User: The target is the bacterial plasmid stabilization protein, and the binder is a nanobody.
Target sequence: MYKILIKKSAEKDIDGINEPYLSAIINDIESLKENPRNINVKKLVNKSNEYRLRVGDYRVLFFIEEEEKVIKISRVIHRKDAYK
Starting nanobody, numbered sequentially from its first residue: DVQLVESGGGLVNPGGSLRLSCAASGRTVSDLNMGWFRQAPGKEREFVVAIRRTGKTLDAVSLEGRFTISRDNAKNTVYLQINSLRPEDTAVYYCASNDPKYLRNLVPPESYDYWGQGTLVTVSS

Backbone model:
Amino acid sequence: MYKILIKKSAEKDIDGINEPYLSAIINDIESLKENPRNINVKKLVNKSNEYRLRVGDYRVLFFIEEEEKVIKISRVIHRKDAYK
Amino acid sequence: DVQLVESGGGLVNPGGSLRLSCAASGRTVSDLNMGWFRQAPGKEREFVVAIRRTGKTLDAVSLEGRFTISRDNAKNTVYLQINSLRPEDTAVYYCASNDPKYLRNLVPPESYDYWGQGTLVTVSS
């Protein structure tokens, strides 16, 4: 299983997210421990080892450090803000 | 390691207010996620309110905003303000913390690594 860590940038992002959406996002992030490449995950074009998990209207950006089995959550952003 | 000590419990009249304290040691409260839980006799431990390291608070909706968390970094202490006390608020109140580098839901008690011993609040009927 993978270990999931959160970067300070994502910690700041979740300040703006209220329940019930935050709990749903955290639950779907937990599913990455077993399968970090499920149907809701897409590898980002022109990015090395960077991925996006879709959770409703939110996008969770993360990196996979495969050798160490670590997932680092870098951003949690609303899809309307994803182009900024 | 983090050590947490609650205080401020006691007997109060219905409709009154009470402030509980949670003194922390080992780490600075501004570097932790902190939460308050309560346990009435014969019931499971129930989420009350939490504050993330960033200052964002999370309240139990069922408690109708009567419970407010705050921090005093100079005293390394977290408070629970309880207003409009009701007999059903009678419980042992617990302070808890976890490490913010792990992303966790703050509602389940299983998300917390360190717990105080609790302080009893009794609301007279």
All structures and binding effects discussed here are computer predictions; none has been measured. Round 1 edits the starting design with R52I + R104E. What did the old residues do, and how does the pair fare?

Advisor: In the nanobody's CDR2, R52 rests against the target's I14. R104, in CDR3, only grazes the target's I26. The double edit ranks far lower than the starting design, which remains the current lead. The model no longer places the binder with confidence, so there are no new contacts to trust. Both edits remove positive charge, and R104E puts a negative one in its place. That may suit a surface carrying the acids E11 and D15 poorly, but the pair doesn't show which edit matters more.

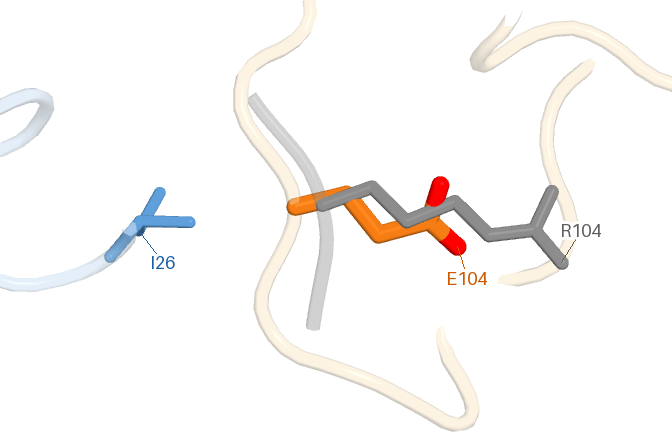
R104E, with the old side chain in gray, the new one in orange and the target's I26 in blue, laid onto the earlier design's pose. Here and below, any dashes link polar atoms that lie close in one sampled model; only those that persist from model to model count as bonds in the text.

User: Round 2 is a small edit in CDR2, T54S. What is at stake there?

Advisor: T54 lies against E11 and D15 of the target and hydrogen-bonds to D15. The edit is predicted to be neutral, so the current lead stays as it was. S54 keeps the hydrogen bond to D15 but loses the packing. Elsewhere, the binder's K56 lets go of the target's N18, while L103 gains a backbone hydrogen bond with I4 and N105 gains one to N27. Serine keeps threonine's hydroxyl and drops only a methyl group, which probably explains why so little changes.

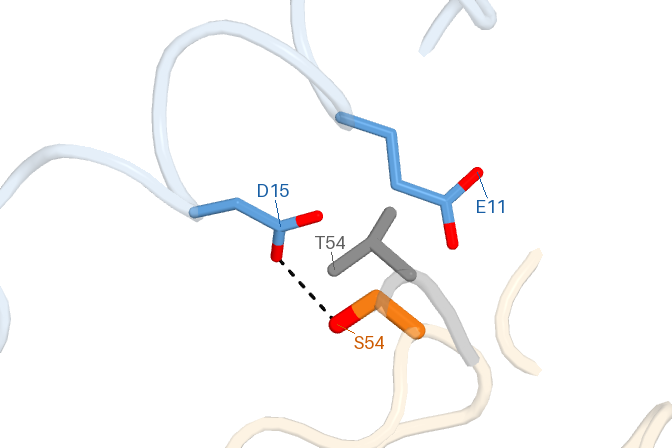
T54S beside the target's E11 and D15.

User: Round 3 joins two CDR2 edits, R53L + L58D. What did those residues touch?

Advisor: R53 forms a salt bridge with the target's E11, and L58 packs against the target's E19. With both replaced, the design is expected to be a far weaker binder, and the current lead is kept. The predicted pose is too uncertain to read contacts from. Charge offers a likely reason: L53 cannot pair with E11, and D58 would bring a negative charge towards E19, which is also negative. The two effects can't be separated here.

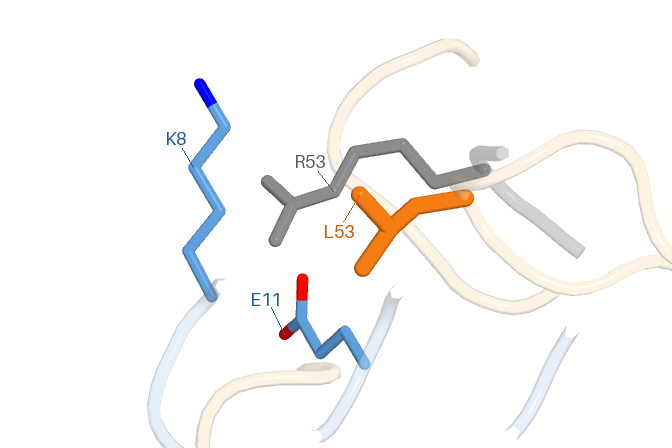
R53L near the target's K8 and E11.

User: Round 4 moves to CDR3 with P100V. Does P100 do much at the interface?

Advisor: Not by direct contact: it comes only marginally close to the target's I6 and E11. Even so, P100V is predicted to be strongly deleterious, and it is not carried forward. No dependable pose emerges for V100. The slight contacts don't account for so large a drop. Proline's ring makes the backbone unusually rigid, so the loop may depend on it to hold its shape.

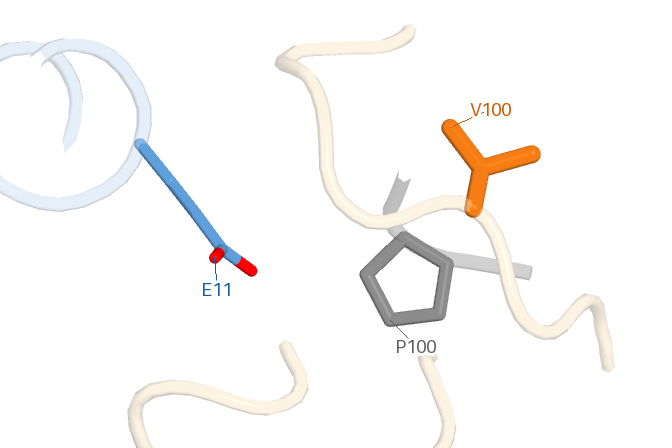
P100V near the target's E11, laid onto the earlier design's pose.

User: Round 5 tries a polar residue at the same place, P100T. How does that compare with the current lead?

Advisor: The starting point is the same, with P100 making only faint contact with the target's I6 and E11. T100 ranks far lower, so P100 stays. Again the modelled placement can't be trusted. Threonine is polar where valine is not, yet both fail in the predictions, which fits the idea that what counts is losing proline's rigidity.

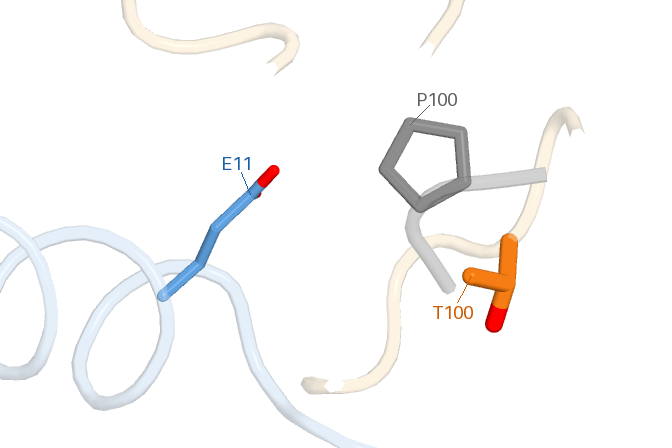
P100T near the target's E11, laid onto the earlier design's pose.

User: Round 6 is P100N + K101L. What does K101 contribute?

Advisor: K101 pairs with the target's I6 through a backbone-to-backbone hydrogen bond, next to P100 and its weak contacts with I6 and E11. The pair is expected to be a much weaker binder, and the current lead is unchanged. No reliable pose is left to compare. Losing P100 may be enough to explain this, since other replacements there do as badly alone. The effect of K101L stays hidden: its old bond came from the backbone, which leucine also has.

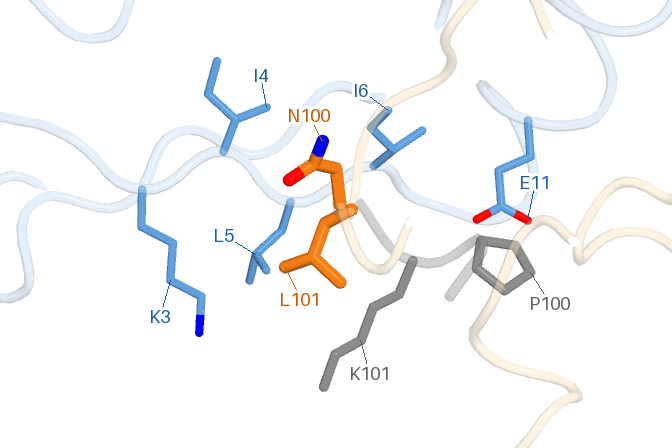
P100N and K101L near the target's K3, I4, L5, I6 and E11.

User: Round 7 pairs T54H with P100N. What might histidine change?

Advisor: The residue it replaces, T54, packs on the target's E11 and D15 and hydrogen-bonds to D15, while P100 has only its slight contacts with I6 and E11. Together the edits rank far below the current lead and are dropped. The model gives no firm position for H54 or N100. Since single edits at P100 are just as damaging in the predictions, this round says little about histidine at position 54.

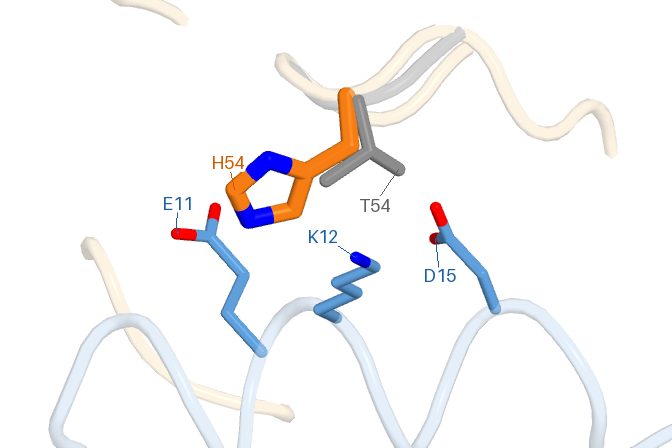
T54H near the target's E11, K12 and D15, laid onto the earlier design's pose.

User: Round 8 is R53W, a large aromatic residue in CDR2. What happens to the contact with E11?

Advisor: R53 holds the target's E11 in a salt bridge. R53W is predicted to be highly deleterious, and R53 is retained. The pose is not clear enough to show where W53 would sit. Tryptophan is big but uncharged, so it cannot replace the charge pairing with E11, which is the likeliest reason for the fall.

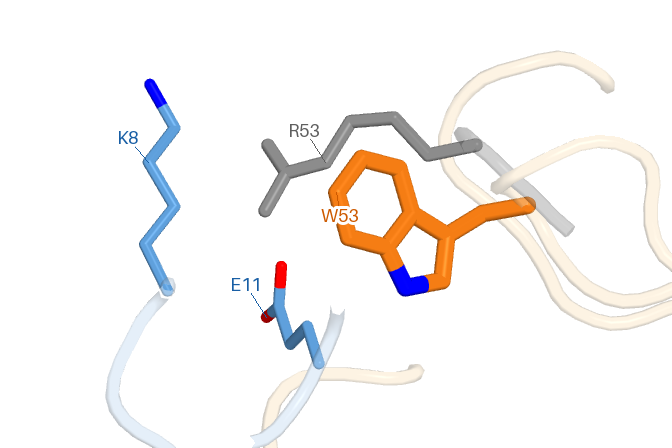
R53W near the target's K8 and E11.

User: Round 9 is R52V, on its own. R52 was leaning on I14, so could a greasy residue do the same job?

Advisor: That packing against the target's I14 is indeed R52's listed contact. Yet V52 is expected to bind far more weakly, and the current lead keeps R52. The prediction offers no confident view of V52's contacts. Valine is shorter and has no charge, so it may lack the reach or the positive character that arginine brings, though one packing contact doesn't explain a drop this large.

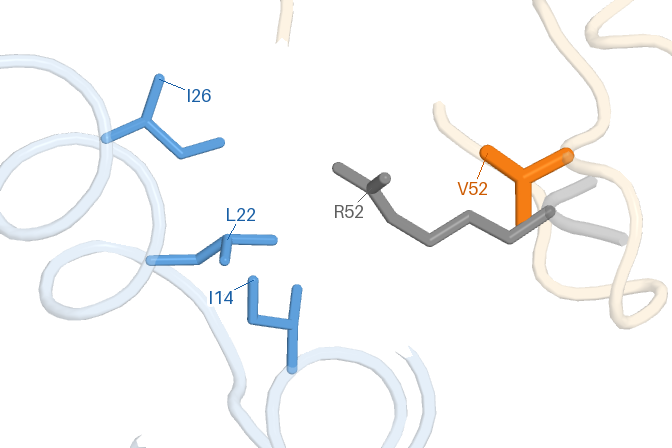
R52V near the target's I14, L22 and I26.

User: Round 10 is T54R, still on the starting design. What does it replace?

Advisor: It replaces T54's packing on the target's E11 and D15 and its hydrogen bond to D15. T54R ranks far higher and becomes the current lead. R54 now packs on E11, K12 and D15 and forms a salt bridge with D15. In the rest of the binder, K56 swaps its hydrogen bond to N18 for packing on L22, L103 gains a backbone hydrogen bond with I4, and N105 gains one to N27. The likely reason is that a long, positive side chain suits this acidic part of the target better than a short, neutral one.

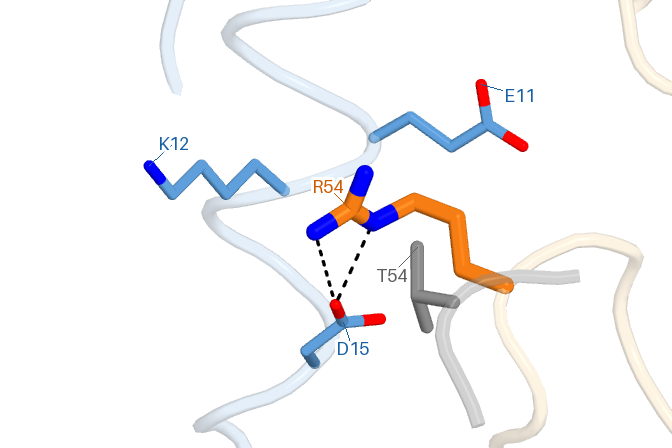
T54R beside the target's E11, K12 and D15.

User: Round 11 builds on T54R with L103F + P108K, both in CDR3. What are those residues doing?

Advisor: L103 packs on the target's I6, I26 and I29, and its backbone hydrogen-bonds with I4. P108 has no steady contact with the target. The pair is predicted to be beneficial and becomes the current lead. F103 keeps all of L103's contacts and adds packing on I4, while K108 forms a salt bridge with E30. R52 turns from I14 to a salt bridge with D15, and N105 now packs on I26 and hydrogen-bonds to E30. In exchange, K56 loses L22 and L58 loses E19. A larger aromatic among isoleucines and a positive charge near E30 both make sense, but the gain can't be divided between them.

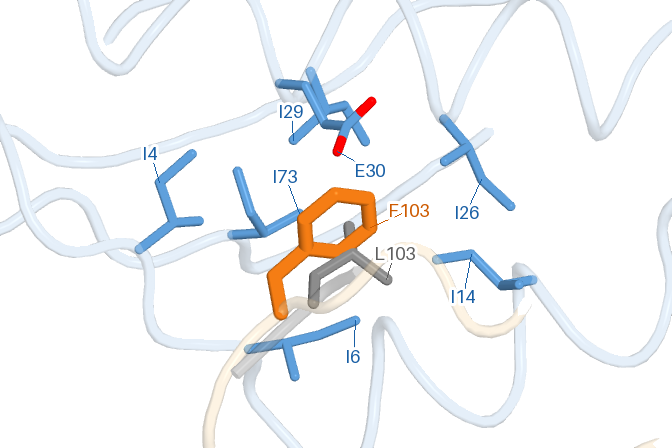
L103F near the target's I4, I6, I14, I26, I29, E30 and I73.

User: Round 12 is N105I. Does a greasier residue suit that spot?

Advisor: N105 packs on the target's I26 and E30 and also hydrogen-bonds to E30. I105 ranks far lower, so N105 stays in the current lead. The new residue still packs on both I26 and E30, but the hydrogen bond is gone, and so is K108's salt bridge with E30. Isoleucine has no polar group to offer the charged E30, which is a plausible part of the reason.

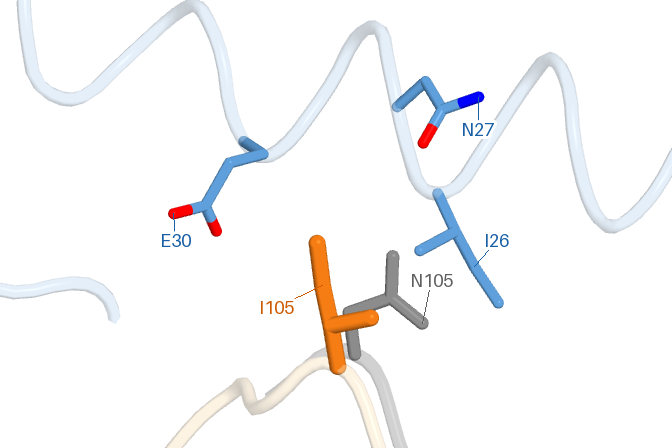
N105I near the target's I26, N27 and E30.

User: Round 13 combines R52L with V107R. What is lost and what could be gained?

Advisor: In the current lead, R52 has a salt bridge with the target's D15, and V107 has no steady target contact. The pair comes out about level with the lead and is not adopted. L52 makes only slight contact with I14, while R107 forms a salt bridge with E19 and L58 packs on L22. Perhaps the new charge pair makes up for the lost one, but neither edit is tested alone here.

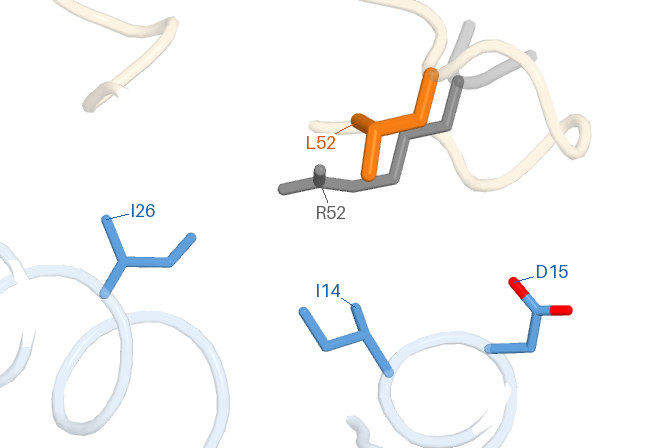
R52L near the target's I14, D15 and I26.

User: Round 14 is R52K + L58I, two conservative swaps in CDR2. Do they matter?

Advisor: R52 is bridged to the target's D15, whereas L58 has no steady contact in the current lead. The prediction shows no real difference, so the lead carries on without them. K52 keeps the salt bridge and also packs on D15, and I58 still touches nothing steadily. Around them, R53 packs on E11 and F103 on I14, but R54 loses its packing on D15 and N105 loses its contacts with E30. Lysine preserves the positive charge, which may be why position 52 tolerates it.

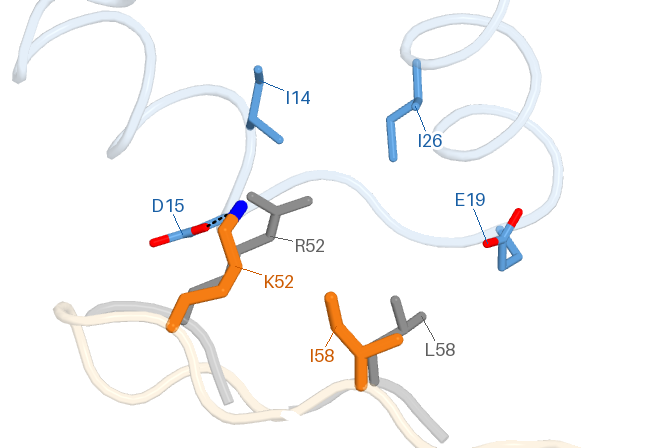
R52K and L58I near the target's I14, D15, E19 and I26.

User: Round 15 is R54T + F103L, which puts the starting residues back at both positions. What do R54 and F103 hold now?

Advisor: R54 packs on the target's E11, K12 and D15 and bridges to D15, despite lying near the like-charged K12. F103 packs on I4, I6, I26 and I29, with a backbone hydrogen bond to I4. The double reversal is expected to be a far weaker binder, and the current lead stands. T54 has only its hydrogen bond to D15 and packing on E11 and D15. L103 loses I4 altogether, K56 loses its hydrogen bond to the backbone of I17, and N105 loses E30. Less charge and less bulk probably both hurt, in unknown shares.

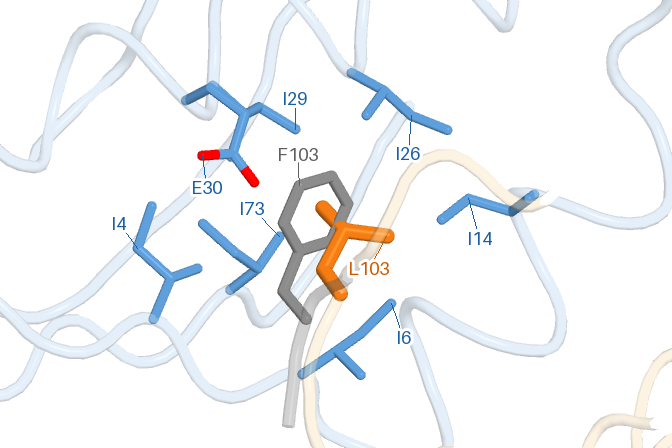
F103L near the target's I4, I6, I14, I26, I29, E30 and I73.

User: Round 16 is R54T + N105K. Could a lysine at 105 make up for losing R54?

Advisor: R54 brings the salt bridge with the target's D15 and packing on E11, K12 and D15. N105 packs on I26 and E30 and hydrogen-bonds to E30. The pair ranks plainly lower, and neither edit is kept. T54 returns to a hydrogen bond with D15 and packing on E11 and D15. K105 still packs on I26 and E30 but now hydrogen-bonds to N27. K56 gains packing on L22, while R52 loses its salt bridge with D15 and K108 loses the one with E30. The weaker charge pairing is a likely cause, though the edits can't be told apart.

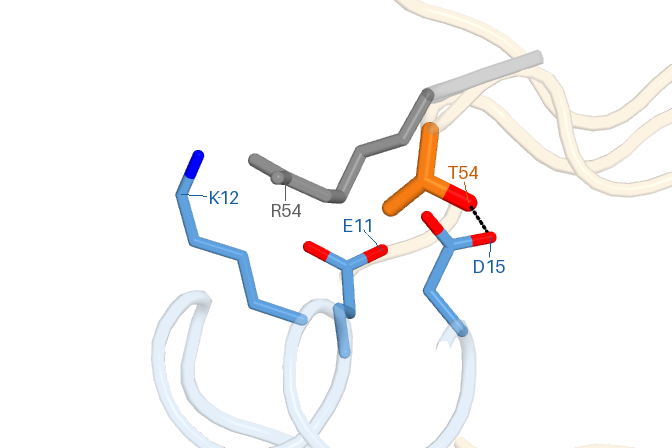
R54T near the target's E11, K12 and D15.

User: Round 17 keeps both charges but swaps their carriers, with R54K + K56R. Is positive charge all that counts?

Advisor: R54 bridges to the target's D15 and packs on E11, K12 and D15. K56's side chain hydrogen-bonds to the backbone of D15 and I17, and it packs on D15. The swap is predicted to be severely deleterious, so the current lead is unchanged. K54 packs only on E11 and has no salt bridge. R56 keeps the hydrogen bonds but not the packing, and R52 loses its bridge to D15. It seems that charge alone is not enough and that the shape of the side chain carrying it matters too, though blame can't be assigned to one edit.

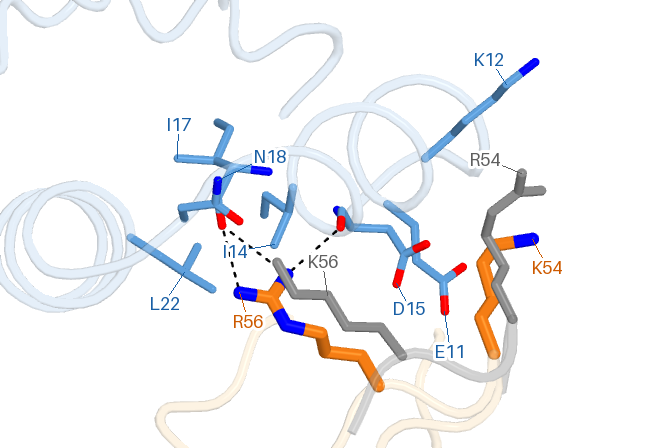
R54K and K56R near the target's E11, K12, I14, D15, I17, N18 and L22.

User: Round 18 is N98L + V107R. Do the old residues touch the target?

Advisor: Neither N98 nor V107 has a steady contact with it. The pair ranks higher and becomes the current lead. R107 forms a salt bridge with the target's E19, and F103 adds packing on I14, while N105 gives up its contacts with E30 but still packs on I26. L98 touches nothing steadily, so the contacts don't show what it contributes. Opposite charges at R107 and E19 are the clearest likely reason for the gain, but N98L may have a share.

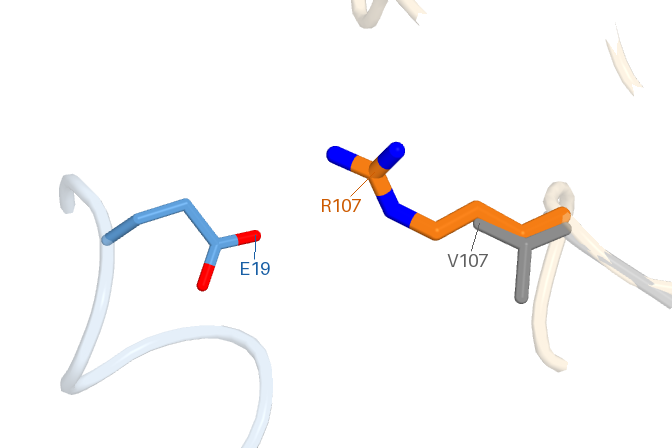
V107R beside the target's E19.

User: Round 19 is R52I + P100L, on that new lead. What do these positions hold now?

Advisor: R52 has its salt bridge with the target's D15, and P100 still makes only slight contact with I6 and E11. The pair is expected to be a far weaker binder, and the current lead is kept. The modelled pose is too unsure to show what I52 or L100 would touch. I52 cannot pair with D15, and L100 lacks proline's rigidity, so either loss could contribute.

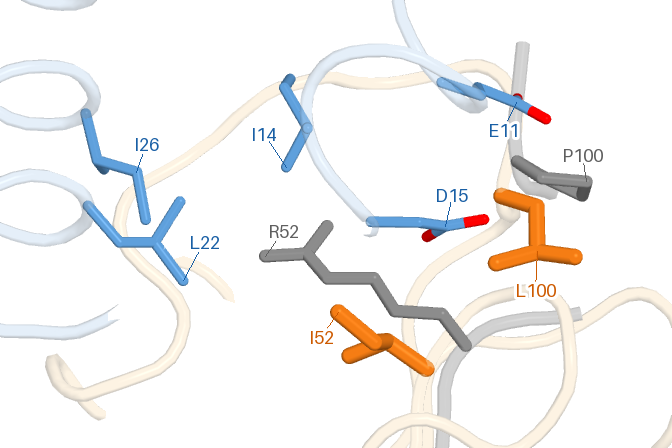
R52I and P100L near the target's E11, I14, D15, L22 and I26.

User: Which design is best overall, and what does this target want from a binder?

Advisor: The best is the lead from round 18, which carries T54R, L103F, P108K, N98L and V107R and ranks far higher than the starting design.
Final nanobody: DVQLVESGGGLVNPGGSLRLSCAASGRTVSDLNMGWFRQAPGKEREFVVAIRRRGKTLDAVSLEGRFTISRDNAKNTVYLQINSLRPEDTAVYYCASLDPKYFRNLRKPESYDYWGQGTLVTVSS

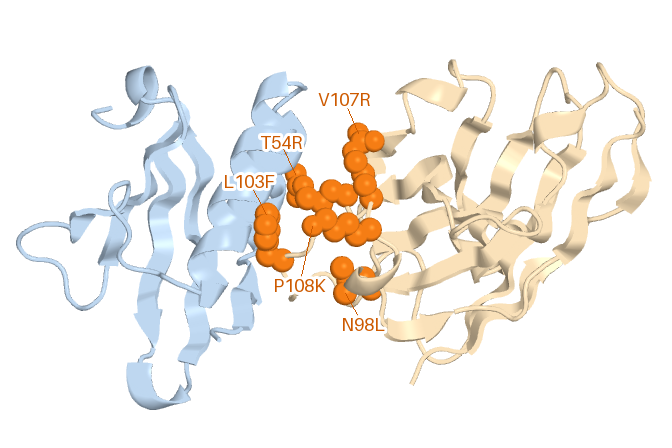
The whole final complex, with the target in pale blue, the binder in pale orange and the side chains that differ from the start as orange spheres.

The predictions favor positive side chains facing the target's acids. In the binder, R53 pairs with E11, R52 and R54 with D15, R107 with E19 and K108 with E30. Arginine at 54 has the firmest support, since T54R gained a lot alone. Lysine there did badly, but only alongside K56R. Position 53 should stay charged, as tryptophan alone was far worse. At 52, valine alone was far worse; lysine and leucine were neutral, each with a partner edit.

CDR3 needs something different. F103 fills a greasy patch of I4, I6, I14, I26 and I29, where a large aromatic looks better than leucine, though that was never tested alone. Y102 packs on K3 and L5, and K101 adds a backbone bond with I6; Y102 was never varied. P100 is best left alone, since every replacement came with a steep drop, including two made singly. N105 should not become isoleucine, even though its bond to E30 isn't essential in the final design.

What to avoid, then, is greasy residues in place of the charged arginines, negative charge near E19, and any change to P100. The benefit of K108, R107 and L98 remains shared with the edits that came with them.